Edits to a minibinder against a spermidine/spermine N(1)-acetyltransferase

The target is spermidine/spermine N(1)-acetyltransferase from Halomonadaceae, possibly a single domain of it.

Target sequence: MTVVFKACGPEDASTVAQVGRETYRQTFGPMNDEQIIMQYLDRAFDLDVVTKELGHPQSRFWLLEVDGHVAGYLKMNWGDAQTESREEDGIEIERIYLLKTFQGRGLGRMLFDQVMAVARSSGSHFVWLGVWENNHQAIGFYTSMGFEIMGTHDFHMGEVVDTDYIMRLTL

Starting binder, 70 residues: METEEEKKERLIREILSVLKEHGVSMKAREKALKALENGEFTAEVKDIGDKEYLVITVAGVTYYLPYKEQ

Folding the sequences together gives this model.
């Protein structure tokens, strides 16, 4: 199994949008109203939005490929690109997803190895992320990697309000 | 008697050969060559889970290649 992380440029916008929509749908679709999911996908993974995000100097995407197939993606932000008001010395994992057919193969640990390589080379003092409070599998994974719950944030999906934990790993 | 320049050239060929064996495209290998010539790469063996991988970072790409017989 050959795994490749490719830092994305503008030419990858369509691929990023496609994998972003599908991974989000696979993860959150069964638990939410379809209309609410589609509203989010139309905002977050619009091609123009993704293209603009790919051009931001303080944000970056990676595509994960397994034996030449797109299997997931990673988005990290620092500085002013972070989605929460944070100290400038943090780096955020905004999106970290695998397509369902690629889960359960140890790829989560490889994704995290890439995260740590990026984070340590950035000079940041901590890595942080938001994770839905009921995503117990992800919370367990981040805890096993050394993340700690440091707070909460309400996430609005249409009129539905969900709570995310803010988890942080000191570098 | 291999010179330092000859050692560098051999290392570059070895890295490119490993990438080729694992299906890395000619276009990606051409980008890697420029970075390799400039010394802009890392290569190390890492344990991830219970398996070993040769991890190569070059030209904005990180490859996780099965190490020894995988």

All structures and binding effects described here are computed, and none is measured.

The first candidate carries V61N, in the binder's third strand, where valine only grazes target V4, F5 and K6. Predicted affinity for the target improves, and this becomes the working design. N61 packs against target V4 and K6, and binder H22 gains a hydrogen bond with target T2 that involves backbone. Meanwhile binder T62 loses its hydrogen bond to target Q114, and binder Y64 its packing on target V3. Asparagine may suit this partly polar edge of the target's strand better than a branched hydrocarbon does.

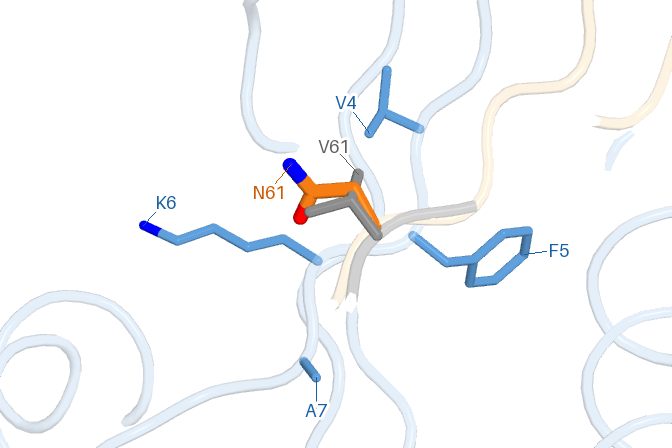
Binder edit V61N beside target V4, F5, K6 and A7, with the old side chain gray, the new one orange and target residues blue. In every panel, a dashed line is a polar contact in that particular model; the text goes by what most predictions agree on, which may be fewer bonds.

L65K lies further along the same strand, replacing a leucine that rests against target T2. The model estimates that it greatly diminishes binding, and the working design stands. No reliable bound arrangement emerges. The leucine may help hold the binder's own fold together, a job a charged side chain would do poorly.

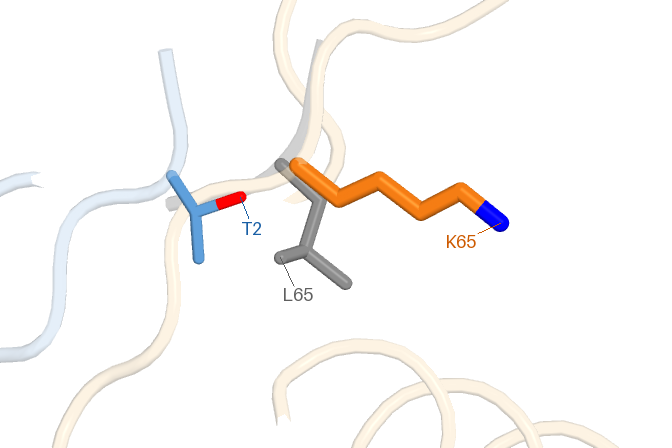
Binder edit L65K with target T2.

The next candidate is G49N/Y64W. Binder G49, in a loop, brushes target R109. Binder Y64, in the third strand, pairs backbone to backbone with target V3, packs on target F5, M110 and D113, and hydrogen-bonds to D113 and the backbone of Q114. Introducing the pair increases predicted affinity, and both edits are carried forward.

N49 lightly touches target G106. W64 keeps the backbone pairing and packing and adds packing on target V3, but gives up the hydrogen bonds to D113 and Q114. Binder N61 now bonds to the backbone of target A7, while binder T62 packs on target F5 and regains its bond to Q114. The binder loses the bonds from H22 to target T2 and from G60 to target A7, and the packing of I48 on target D113. The larger indole plausibly covers the nonpolar patch between the target's strand and helix more fully, although neither edit is tested alone.

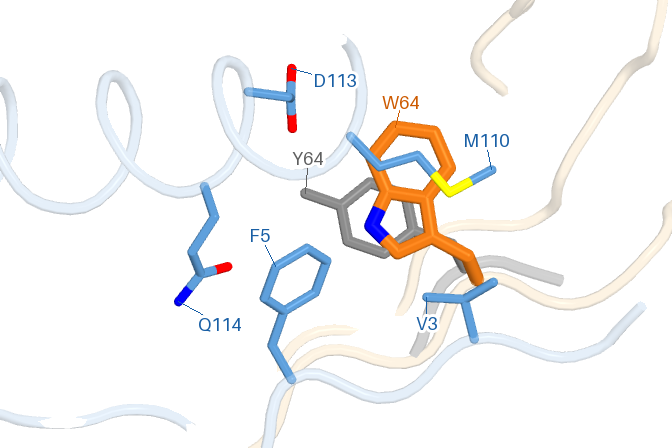
Binder edit Y64W with target V3, F5, M110, D113 and Q114.

H22N/L65Q changes a histidine in the binder's first helix and the third-strand leucine, each now in only marginal contact with target T2. Predicted affinity worsens sharply, and neither edit is kept. N22 packs on target V4, and Q65 still skims T2. These contacts do not account for the loss, though a polar residue at 65 is again a suspect.

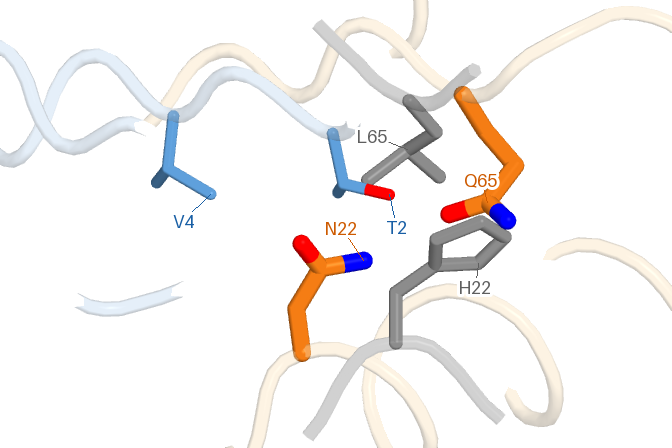
Binder edits H22N/L65Q with target T2 and V4, the old binder laid onto the new pose.

N49S shortens the binder loop residue that grazes target G106. By the model's estimate, binding is about the same, and the working design retains N49. Serine makes the same faint contact, which suggests that the amide contributes little of its own.

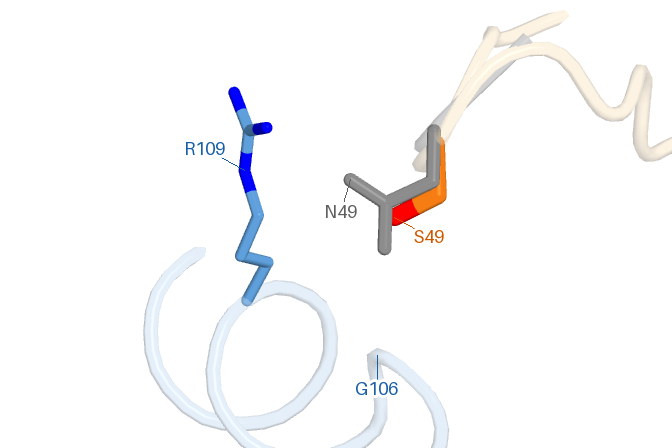
Binder edit N49S with target G106 and R109.

L65D puts an acid in place of the binder leucine that brushes target T2. The edit greatly decreases predicted affinity and is dropped. The model cannot place this binder with confidence. Since opposite charges fare similarly here, loss of the leucine is a likelier cause than repulsion from the target.

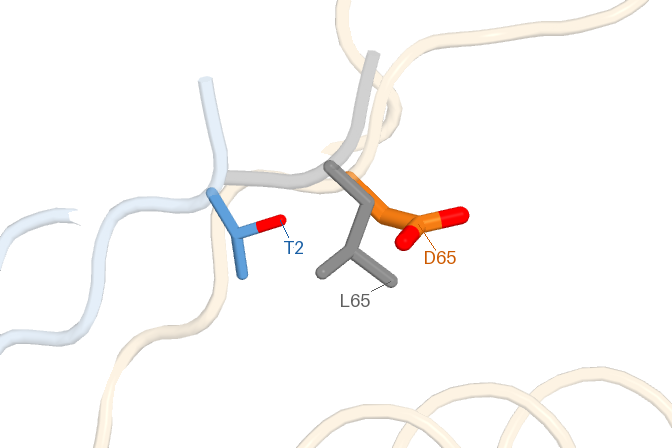
Binder edit L65D with target T2.

S17A/Y53W combines a first-helix serine that makes no lasting target contact with a second-strand tyrosine that packs on target M110. Predicted affinity is roughly maintained, and the working design is unchanged. A17 also stays clear of the target, while W53 packs on target M1 as well as M110. Binder N49 now packs on target G106 and bonds to its backbone, but binder I48 loses target M110. The gains and the loss may offset each other.

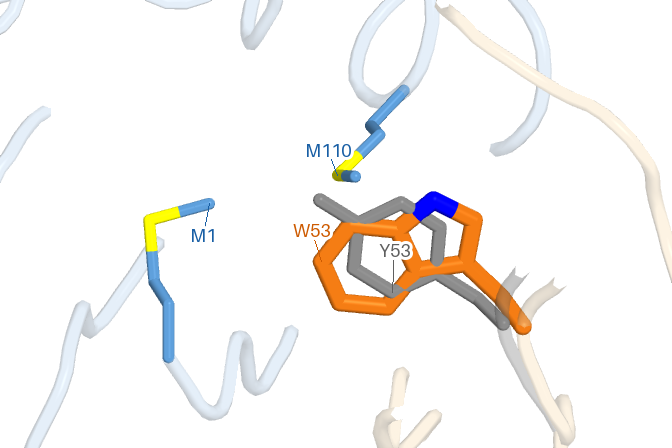
Binder edit Y53W with target M1 and M110.

I48A/T62S/L65Q alters the binder's first and third strands. I48 packs on target G106, R109 and M110, and L65 skims target T2. T62 pairs with the backbone of target F5, packs on that residue and hydrogen-bonds to target Q114. The model estimates much weaker binding, and the edits are discarded. The complex is too uncertain to assign contacts. Trimming positions 48 and 62 removes nonpolar surface, but L65Q might be enough to explain the result.

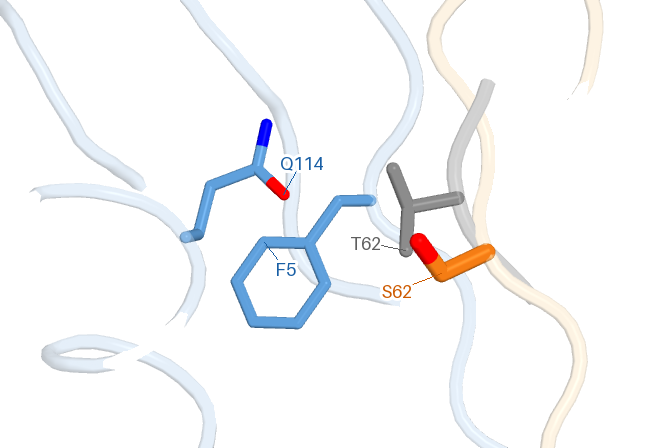
Binder edit T62S with target F5 and Q114, the variant laid onto the earlier design's pose.

In L19M/I56V/W64Y, binder L19 in the first helix and I56 in the second strand have no steady contact with the target, whereas W64 pairs with target V3 and packs on V3, F5, M110 and D113. Introducing these edits decreases predicted affinity, so W64 stays. M19 and V56 remain away from the target. Y64 touches the same residues as tryptophan and restores the hydrogen bond to D113, while binder N49 bonds to the backbone of target G106 and binder N61 packs on target K6. Extra hydrogen bonds therefore do not guarantee a better prediction. The smaller ring, or altered packing within the binder, could be responsible.

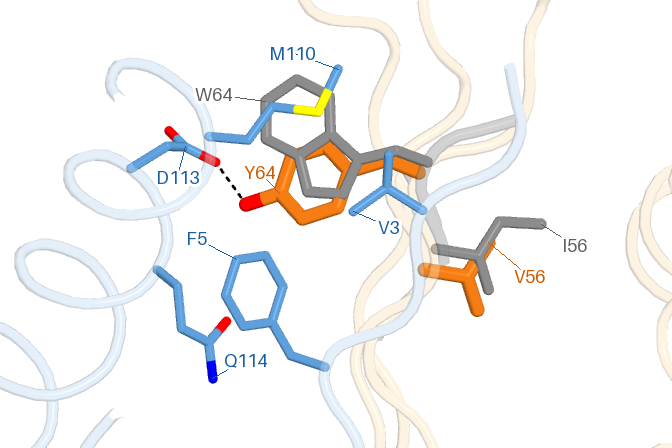
Binder edits W64Y/I56V with target V3, F5, M110, D113 and Q114.

K46R/W64E replaces the first-strand lysine that packs and forms a salt bridge with target D113, along with the tryptophan lying over target V3, F5, M110 and D113. Computed affinity falls steeply, and the working design stands. No dependable complex is found. Arginine could in principle keep the salt bridge, so suspicion falls on glutamate, which removes the aromatic surface and would bring negative charge near D113. The two effects are not separated.

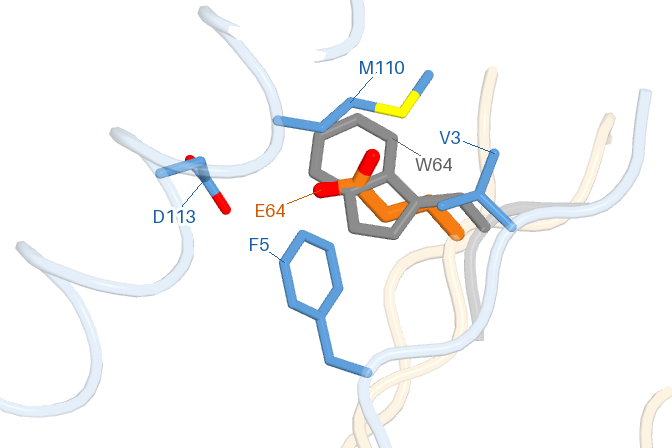
Binder edit W64E with target V3, F5, M110 and D113, the variant laid onto the earlier design's pose.

H22Y/N61K/P66D follows. Binder H22 grazes target T2, N61 bonds to the backbone of target A7, and P66, in the third strand, packs on target M1 and T2. The model estimates that binding is greatly diminished, and none of the edits is adopted. The binder's placement is unresolved. Lysine would bring positive charge near target K6, and aspartate would be a poor partner for methionine, but no single edit can be blamed.

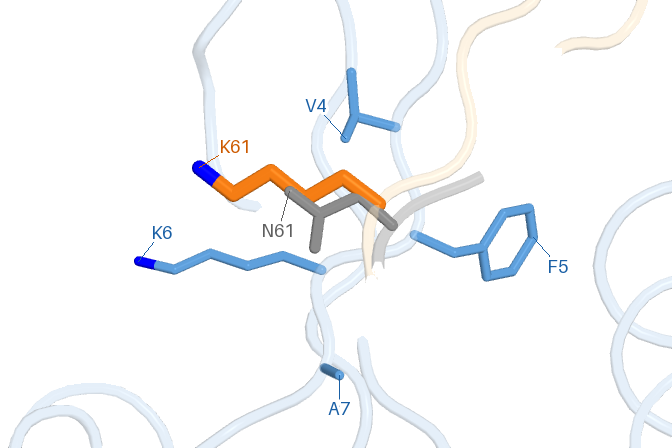
Binder edit N61K with target V4, F5, K6 and A7, the variant laid onto the earlier design's pose.

Y53P/L65A removes the binder tyrosine that packs on target M110 and the leucine that brushes target T2. The pair sharply lowers predicted affinity and is set aside. The model settles on no clear binding mode. Proline lacks a backbone NH and may disrupt the second strand, while alanine may leave a gap where leucine sat.

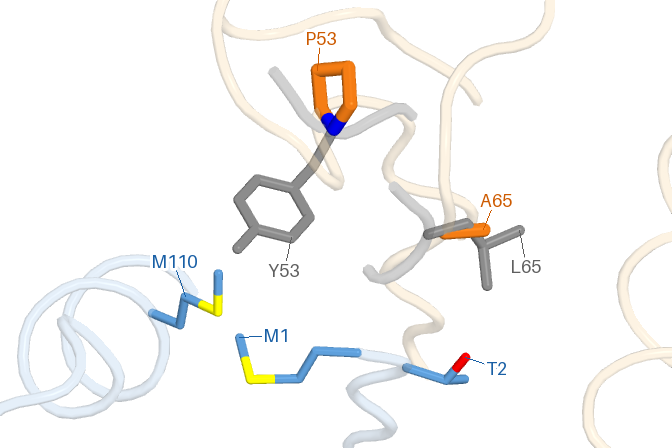
Binder edits Y53P/L65A with target M1, T2 and M110.

K46Y/I48L/P66A changes the binder's salt-bridge partner for target D113, the isoleucine against target G106, R109 and M110, and the proline against target M1 and T2. Predicted affinity is far worse, and the working design is retained. No contacts can be read reliably. Tyrosine cannot form the salt bridge, and the other edits reshape or shrink packing groups, so any of them may contribute.

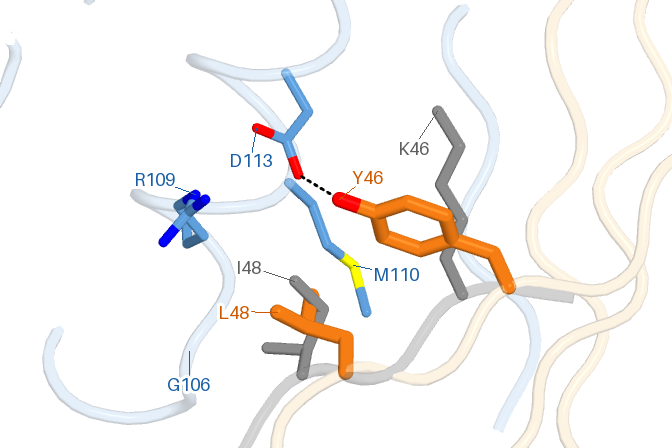
Binder edits I48L/K46Y with target G106, R109, M110 and D113.

L65N exchanges the leucine near target T2 for a neutral, polar residue of similar size. The model estimates a large loss of binding, and L65 remains. The bound structure is again uncertain. This suggests that the position needs nonpolar character, and that avoiding charge is not sufficient.

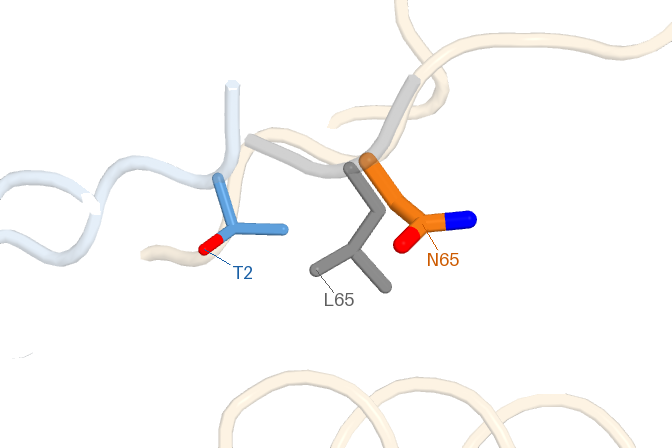
Binder edit L65N with target T2.

H22R lengthens the first-helix residue that lightly touches target T2. Introducing it decreases predicted affinity, and the histidine is kept. Arginine makes the same slight contact, so the contacts leave the decline unexplained.

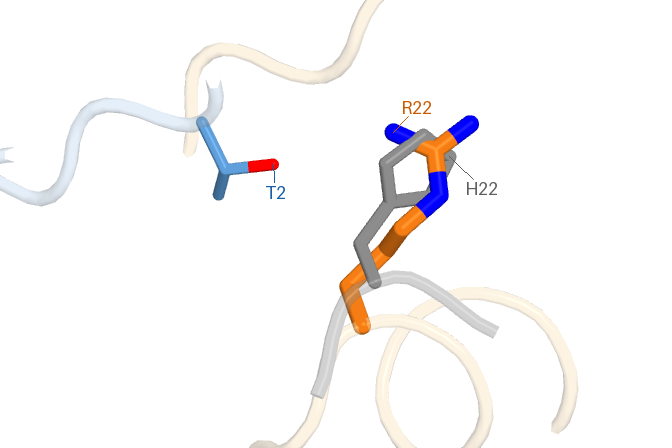
Binder edit H22R with target T2.

L65T gives the binder a beta-branched residue, a type common in strands, where leucine skims target T2. Predicted affinity worsens greatly, and the edit is not kept. T65 makes no persistent target contact. Losing so faint a touch seems insufficient as a cause, and a need for nonpolar bulk within the binder would fit every substitution tried at this position.

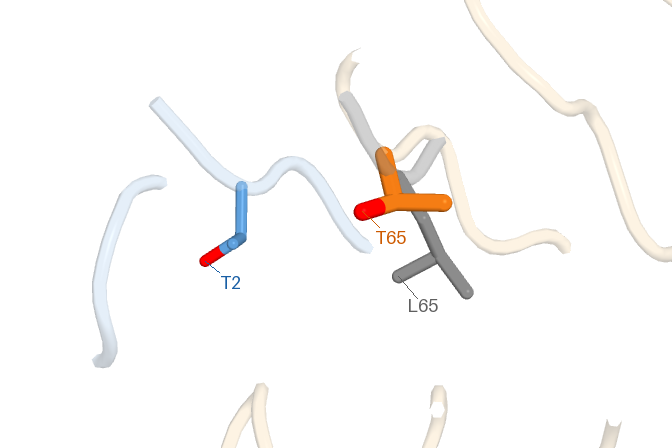
Binder edit L65T with target T2.

I48V/Y53P/N61H affects three binder strands: I48 packs on target G106, R109 and M110, Y53 packs on target M110, and N61 bonds to the backbone of target A7. The model estimates far weaker binding, leaving the working design as it is. No convincing complex results. A strand proline is again a plausible cause, so little can be concluded about valine or histidine.

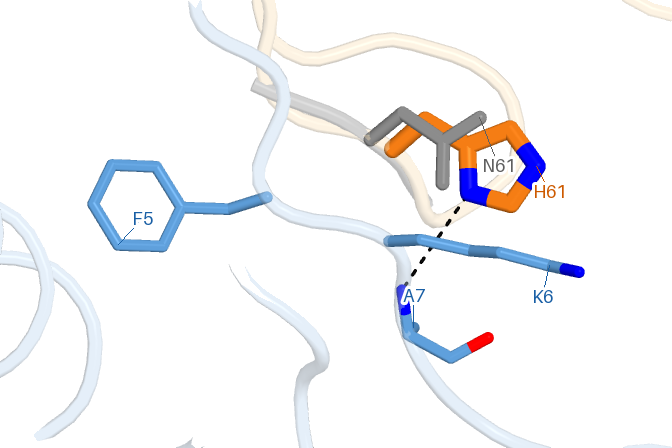
Binder edit N61H with target F5, K6 and A7.

In E9Q/N49E/T57I, binder E9 in the first helix and T57 in the second strand have no steady target contact, and loop residue N49 grazes target G106. Introducing the three increases predicted affinity, and all enter the working design. Q9 stays off the target, E49 lightly touches target R105 and G106, and I57 just reaches target A117. Glutamate may benefit from the positive charge of target R105 and R109, though no salt bridge is seen, and isoleucine may extend the nonpolar face or steady its strand. The individual contributions are unknown.

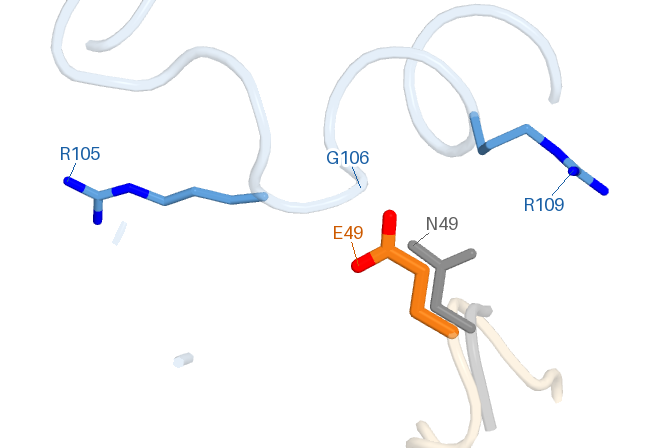
Binder edit N49E with target R105, G106 and R109.

This candidate, E9Q/N49E/T57I/V61N/Y64W relative to the start, is the best overall. Its interface is modelled with confidence, and its predicted binding is far better than that of the starting binder.

Final binder: METEEEKKQRLIREILSVLKEHGVSMKAREKALKALENGEFTAEVKDIEDKEYLVIIVAGNTYWLPYKEQ

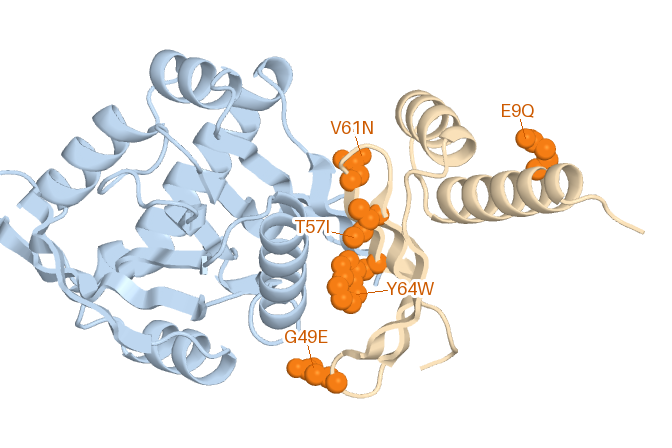
The final complex, with the target pale blue, the binder pale orange and side chains that differ from the start as orange spheres.

Against this target, the predictions favor a binder strand that pairs with the target's N-terminal strand, joining the backbones of binder T62 and W64 to target F5 and V3. They favor a large aromatic at binder 64, over target V3, F5, M110 and D113, and asparagine at 61, which bonds to the backbone of target A7. The best design also keeps binder K46 for the salt bridge to target D113, I48 and Y53 against target M110, T62 for the bond to target Q114, and P66 against target M1 and T2. These were changed only in combination, so their separate importance is inferred. Binder Y63 on target V4 and G60, hydrogen-bonded to target W62, complete that edge but are untested.

At the margins, the predictions prefer histidine to arginine at binder 22, accept asparagine or serine at 49, and favor the combination of Q9, E49 and I57. They disfavor the candidates with an acid at 64 or a proline at 53. Most consistently, they disfavor polar or charged replacements for binder L65, which appears to matter far more than its slight contact with the target would suggest.